Researcher: The target is a thioredoxin family protein from Succinivibrionaceae, with this sequence: MSLAINSAADFEREVLGATGQVFAFFTAKWCPYCRIQVPRIEELASKLNFTLDMVDVDAAAGVDDRYDVQTIPSLLVFKEGKLCAREMVAYMQPHELEQWVQAQL

The starting nanobody, numbered sequentially along its chain, is: EVQLVESGGGLVQPGGSLRLSCAASGGALSSFFVGWFRQAPGKEREFVAAIDASRGVTAYADSVKGRFTISADNSKNTAYLQMNSLKPEDTAVYYCAKAQYKRITDWGQGTLVTVSS

Co-folded model of the target and the binder:
Amino acid sequence: MSLAINSAADFEREVLGATGQVFAFFTAKWCPYCRIQVPRIEELASKLNFTLDMVDVDAAAGVDDRYDVQTIPSLLVFKEGKLCAREMVAYMQPHELEQWVQAQL
Amino acid sequence: EVQLVESGGGLVQPGGSLRLSCAASGGALSSFFVGWFRQAPGKEREFVAAIDASRGVTAYADSVKGRFTISADNSKNTAYLQMNSLKPEDTAVYYCAKAQYKRITDWGQGTLVTVSS
């Protein structure tokens, strides 16, 4: 299922240190659009069987700045610890989100 | 710099209702997200509710969902938190906050809500 990333150390270990592909979803508890998109991306992770890590920008201070995440929610895709794709996902419809995710698989 | 002023706190019995107001100045309410947070004595500040005032999109903490309603009146540059079915565990200082992009950037002074019989 999804893994919570609540520190820069968690991010280093679980996202950058992972073998294979990781979808990192940048979020915050107060973010209205995050509340809309989290259930959708979690359902897609189960359906399409990809690794999903939830990065809390308040708790994991500095990680968002390191990768130039300007707005939330944003979805960043890492392969072997290297950033390969990114997108701002706040306004995506369910089919747009699925299409974008599938393109990265 | 946006300034946020909360009002509407007070003493209310369990099961009662209160409406909190967050008046904004120095910037248009429709240009940022407004959040409500609360802090009980000895506890960390916790998220309650948020709204994108321009689109009306909302978020709520699970503990208040179905009981609290956040709204915004852009013509009065004011956000509201309607609190129904209040419980003693809702007792806290309630803070209004401005969030923009990926950060909370401004806080109000707080308004005390006490729920007690």

Modeller: All structures and binding effects here are predictions from computer models, not measurements.

Researcher: What does I104E, in the nanobody's CDR3, do?

Modeller: Predicted affinity falls sharply. I104 rests against the target's W30, whereas with glutamate the complex cannot be placed reliably. A charged carboxylate is probably a poor replacement for hydrocarbon beside that indole ring.

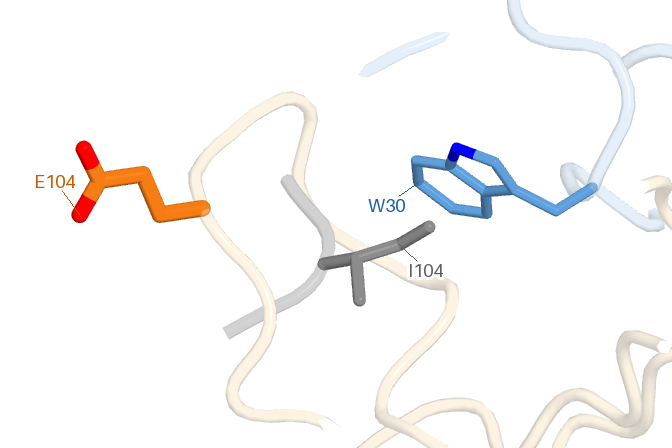
I104E overlaid on the starting pose near target W30, with the old side chain gray, the new one orange and the target blue. These views use one predicted model apiece and draw its polar contacts as dashes; the description keeps to bonds found in a majority of the models.

Researcher: What about A59I/R103K, in CDR2 and CDR3?

Modeller: That candidate comes out far behind in the prediction. Isoleucine keeps alanine's contacts with target P32 and R35 and adds C31. Lysine, though still positive, loses arginine's salt bridges to target D64 and D65 and only grazes W30. That loss is a plausible cause, but the swaps' effects cannot be separated.

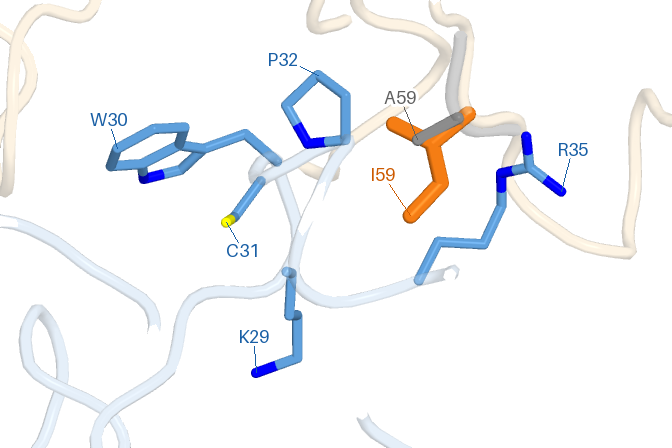
A59I with target K29, W30, C31, P32 and R35.

Researcher: And V57L, in CDR2?

Modeller: The modelled interface deteriorates. Valine lies against target P32 and Y33, and leucine keeps both while also reaching I36. The contacts don't explain the decline.

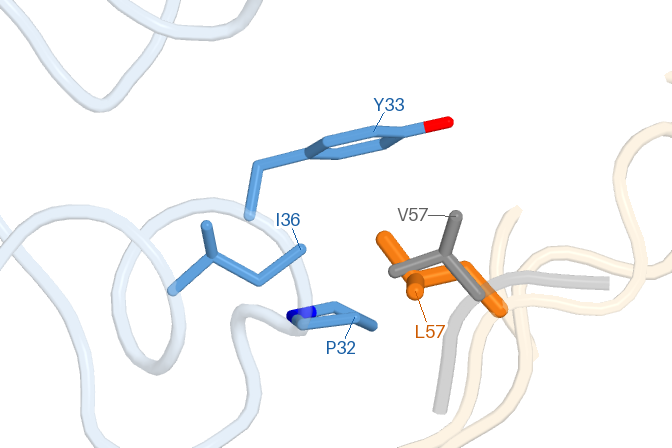
V57L beside target P32, Y33 and I36.

Researcher: How does A59V fare?

Modeller: It is favored by the calculation and becomes the reference. Valine retains target P32 and R35 and adds W30 and C31. The nanobody's A50 now meets W30 too, and the backbone hydrogen bond to R35 shifts from nanobody Y60 to T58. A small branched side chain seems to fill space that alanine leaves open.

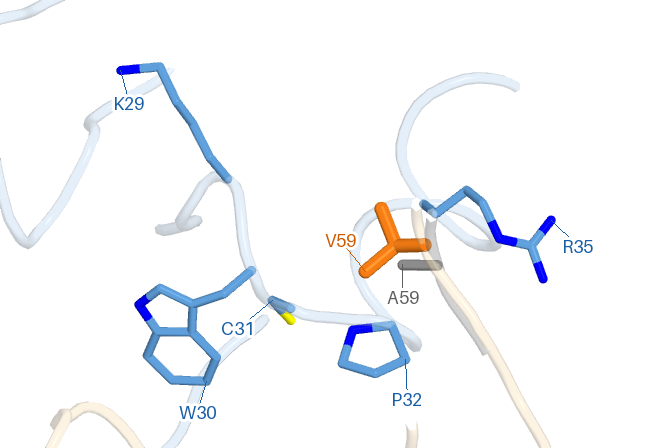
A59V with target K29, W30, C31, P32 and R35.

Researcher: What happens with T58N next door?

Modeller: Predicted affinity falls steeply. The backbone hydrogen bond to target R35 disappears, asparagine finds no lasting partner, and nanobody A50 and V59 both lose W30. Threonine's branched side chain suits extended strands, so it may hold this stretch of CDR2 in position.

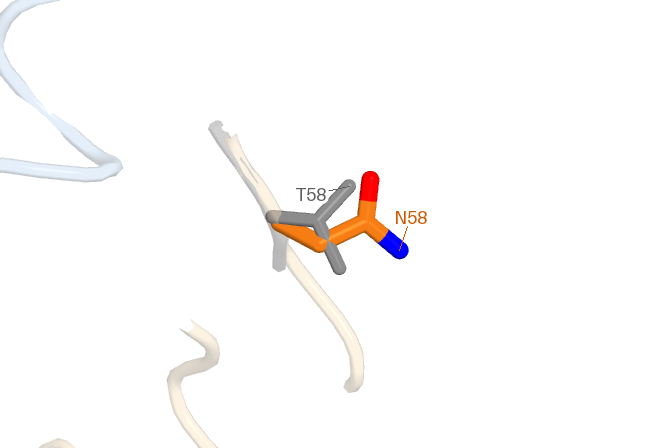
T58N, with no target residue near enough to draw.

Researcher: And R103Y, in CDR3?

Modeller: The calculation strongly disfavors it. Arginine's salt bridges to target D64 and D65 give way to glancing contacts with W30 and D65. Since the lysine candidate also loses those bridges, arginine's reach and broad guanidinium group may matter along with its charge.

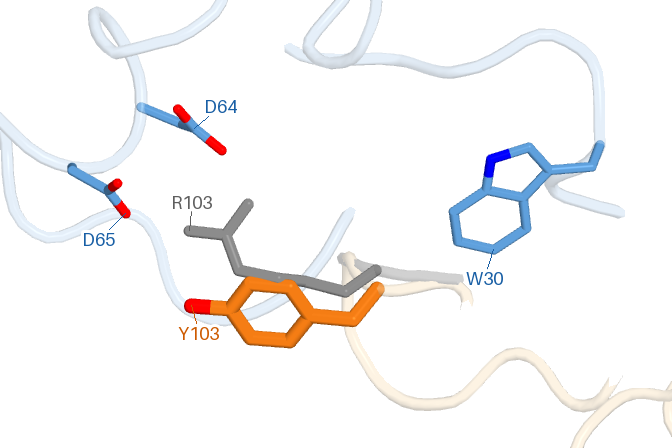
R103Y with target W30, D64 and D65.

Researcher: What comes of I51L/Y101N, in CDR2 and CDR3?

Modeller: The pair comes out behind in the prediction. Position 51 loses its faint contact with target P32. Y101 sits against target T71, while asparagine merely brushes W30, Q70, T71 and I72. Either swap could be responsible.

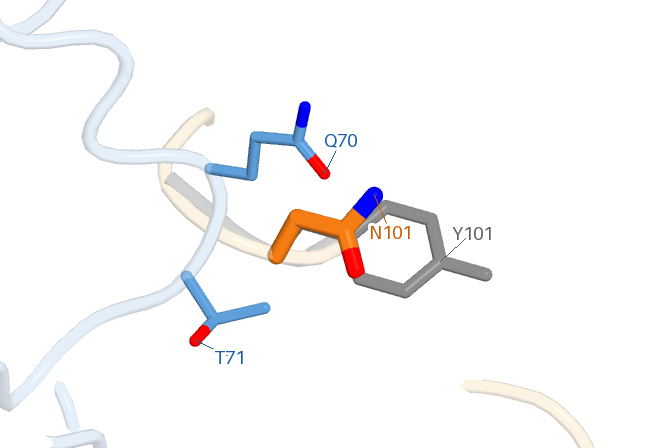
Y101N near target Q70 and T71.

Researcher: Does R55V, in CDR2, change anything?

Modeller: Predicted affinity is about level, so the reference stays. Arginine leans on target Y91, whereas valine only skims Y33. The Y91 contact apparently contributes little.

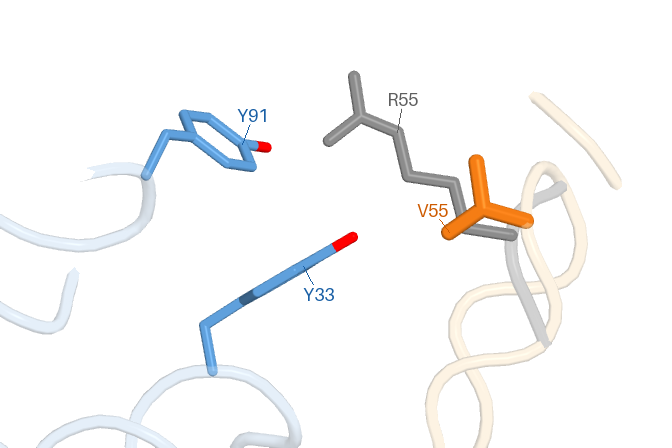
R55V with target Y33 and Y91.

Researcher: What about D52Q in the same loop?

Modeller: The modelled interface deteriorates badly. Aspartate nestles against target Y33 and hydrogen bonds to it, but glutamine leaves the binding geometry uncertain. This spot may need a short or negatively charged side chain, and glutamine is neither.

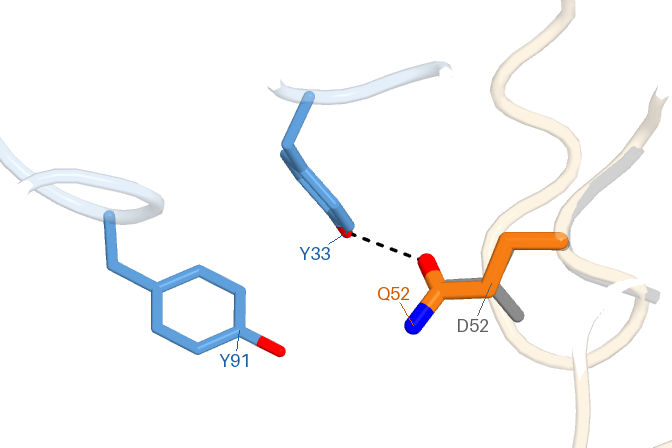
D52Q with target Y33 and Y91.

Researcher: How does V59I compare?

Modeller: It is disfavored by the calculation. Isoleucine keeps target C31, P32 and R35 but loses W30. Of the residues tried here, only valine reaches that tryptophan, suggesting a snug site where alanine is too small and isoleucine too long.

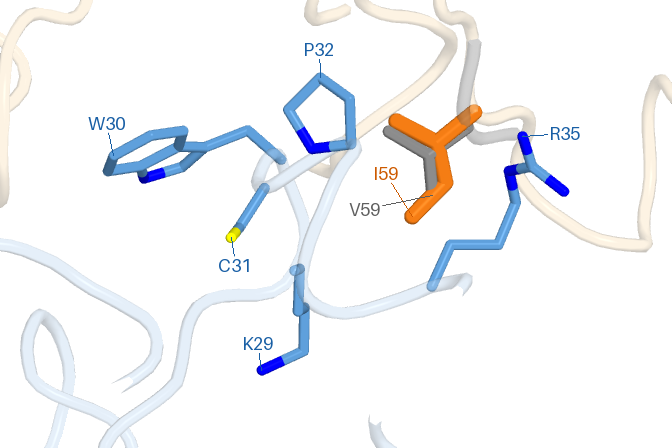
V59I with target K29, W30, C31, P32 and R35.

Researcher: And K102T, in CDR3?

Modeller: Predicted affinity rises, making this the new reference. Lysine forms salt bridges with target D64 and D65, hydrogen bonds to the V69 backbone and contacts Q70 and I72. Threonine gives up the bridges, that bond and I72, but hydrogen bonds to D64 and fits against V69, Q70 and T71. A compact polar residue may settle here more easily than a long, flexible one.

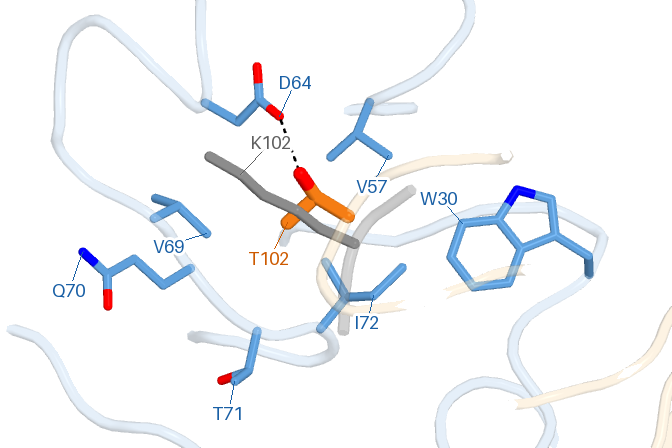
K102T amid target W30, V57, D64, V69, Q70, T71 and I72.

Researcher: What does F33T/Y101G do, in CDR1 and CDR3?

Modeller: The modelled interface improves, and both swaps carry forward. F33 covers target W30, P32 and Y33, while threonine keeps only P32. Y101 by now only brushes W30 and Q70 through I72, as does glycine. Nanobody D52 gains P32 but loses its hydrogen bond to Y33. The contacts offer no clear explanation, and neither swap can be credited alone.

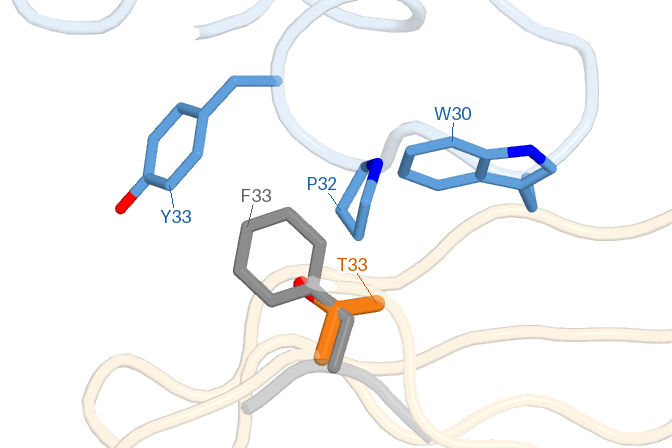
F33T with target W30, P32 and Y33.

Researcher: What about R55G?

Modeller: The calculation finds essentially no difference, and arginine stays. Glycine gives up target Y91 and makes no stable contact, while nanobody D52 regains its hydrogen bond to Y33. As with valine, position 55 looks tolerant.

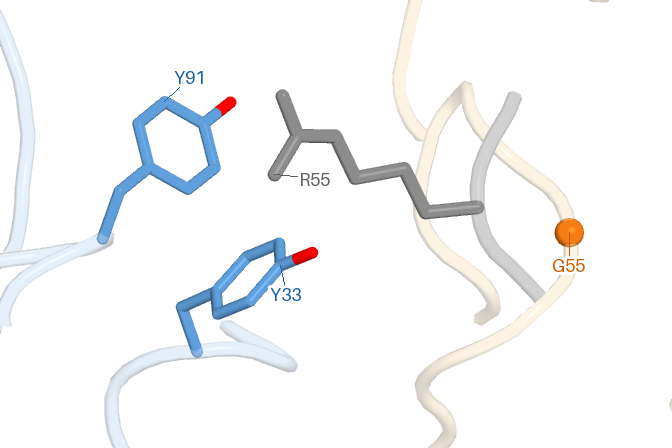
R55G with target Y33 and Y91.

Researcher: How does T102L fare?

Modeller: This candidate comes out behind in the prediction. Leucine keeps threonine's neighbors and adds the target's V57 and I72, but cannot hydrogen bond to D64. Nanobody R103 also loses its salt bridge to D65. The polar interactions seem worth more than the extra hydrophobic contact.

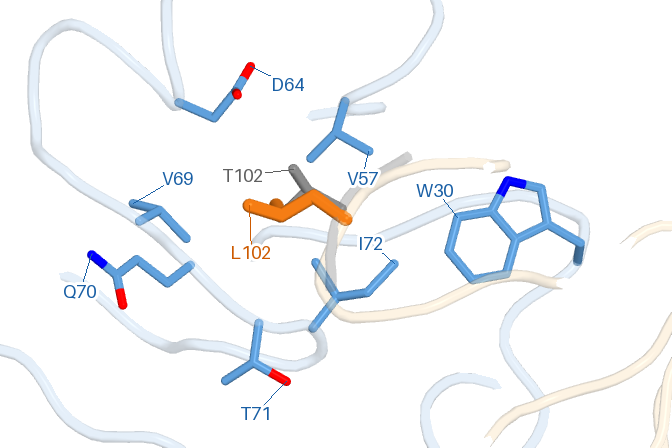
T102L amid target W30, V57, D64, V69, Q70, T71 and I72.

Researcher: And A99L, in CDR3?

Modeller: Predicted affinity falls. Both residues contact target W30, but with leucine the nanobody's A50 loses W30 and its D52 loses P32. The added bulk may nudge the target away from CDR2.

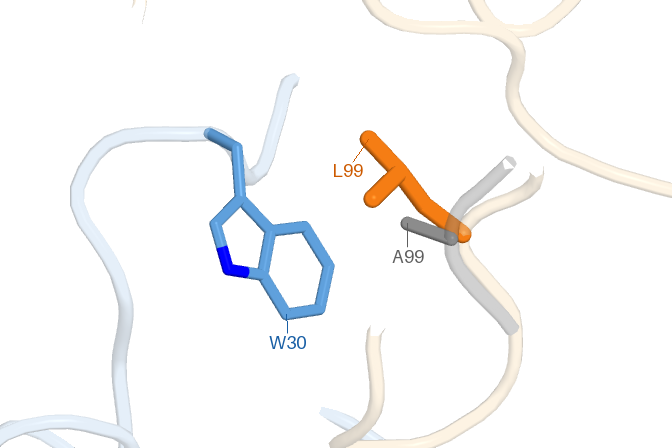
A99L beside target W30.

Researcher: What happens with R103Y/I104F?

Modeller: The calculation disfavors it heavily. Tyrosine again forfeits the salt bridges to target D64 and D65, only grazing W30. Phenylalanine meets W30 as isoleucine does, but nanobody F37 and A50 lose that contact, and D52 trades P32 for a hydrogen bond to Y33. R103Y is already very costly alone, so the effect of I104F remains unclear.

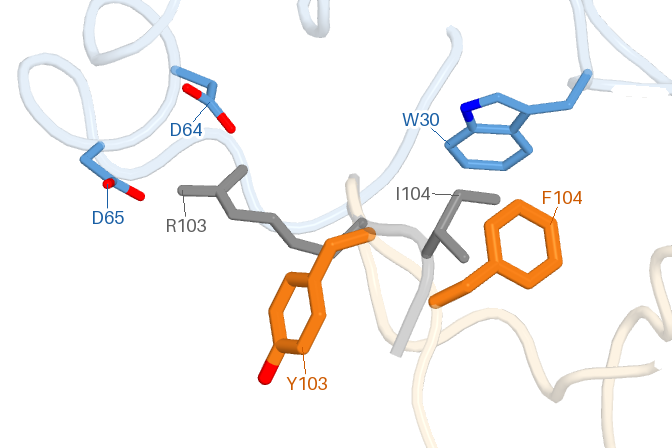
R103Y/I104F with target W30, D64 and D65.

Researcher: Which design is best overall?

Modeller: The one carrying F33T/A59V/Y101G/K102T. It comes out far ahead of the start in the prediction, with a confidently modelled interface. Its sequence is: EVQLVESGGGLVQPGGSLRLSCAASGGALSSFTVGWFRQAPGKEREFVAAIDASRGVTVYADSVKGRFTISADNSKNTAYLQMNSLKPEDTAVYYCAKAQGTRITDWGQGTLVTVSS

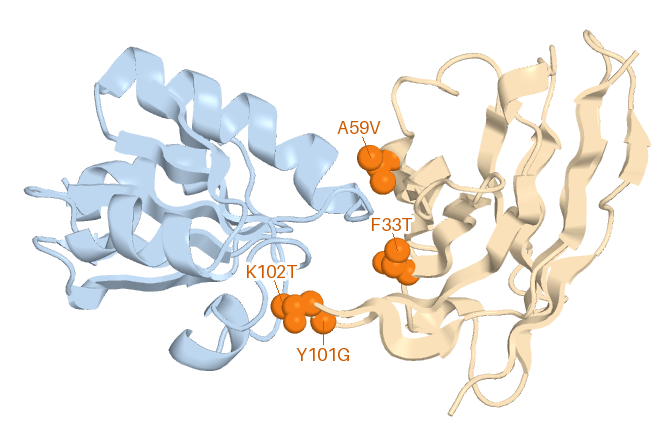
The final complex, with the target pale blue, the nanobody pale orange and the changed side chains as orange spheres.

Researcher: So what does this target want from a binder?

Modeller: The predictions favor a close-fitting hydrophobic cradle for target W30, formed by the nanobody's F37, F47, A50, V59, A99 and I104. Valine does best among the residues tried at 59, alanine beats leucine at 99, and glutamate at 104 is strongly disfavored.

Against target P32, Y33 and I36, they favor compact side chains, with the nanobody's D52 and V57 preferred to longer replacements. Its T58 is worth keeping for the backbone hydrogen bond to target R35. T33 and G101 are supported only as a pair, and position 55 accepts arginine, valine or glycine about equally.

At the target's acidic D64 and D65, the predictions favor arginine at nanobody position 103 for salt bridges, with a small hydrogen-bonding threonine at 102. They argue against giving up that arginine, or adding bulk just to touch more residues, since a larger side chain can cost its neighbors their contacts.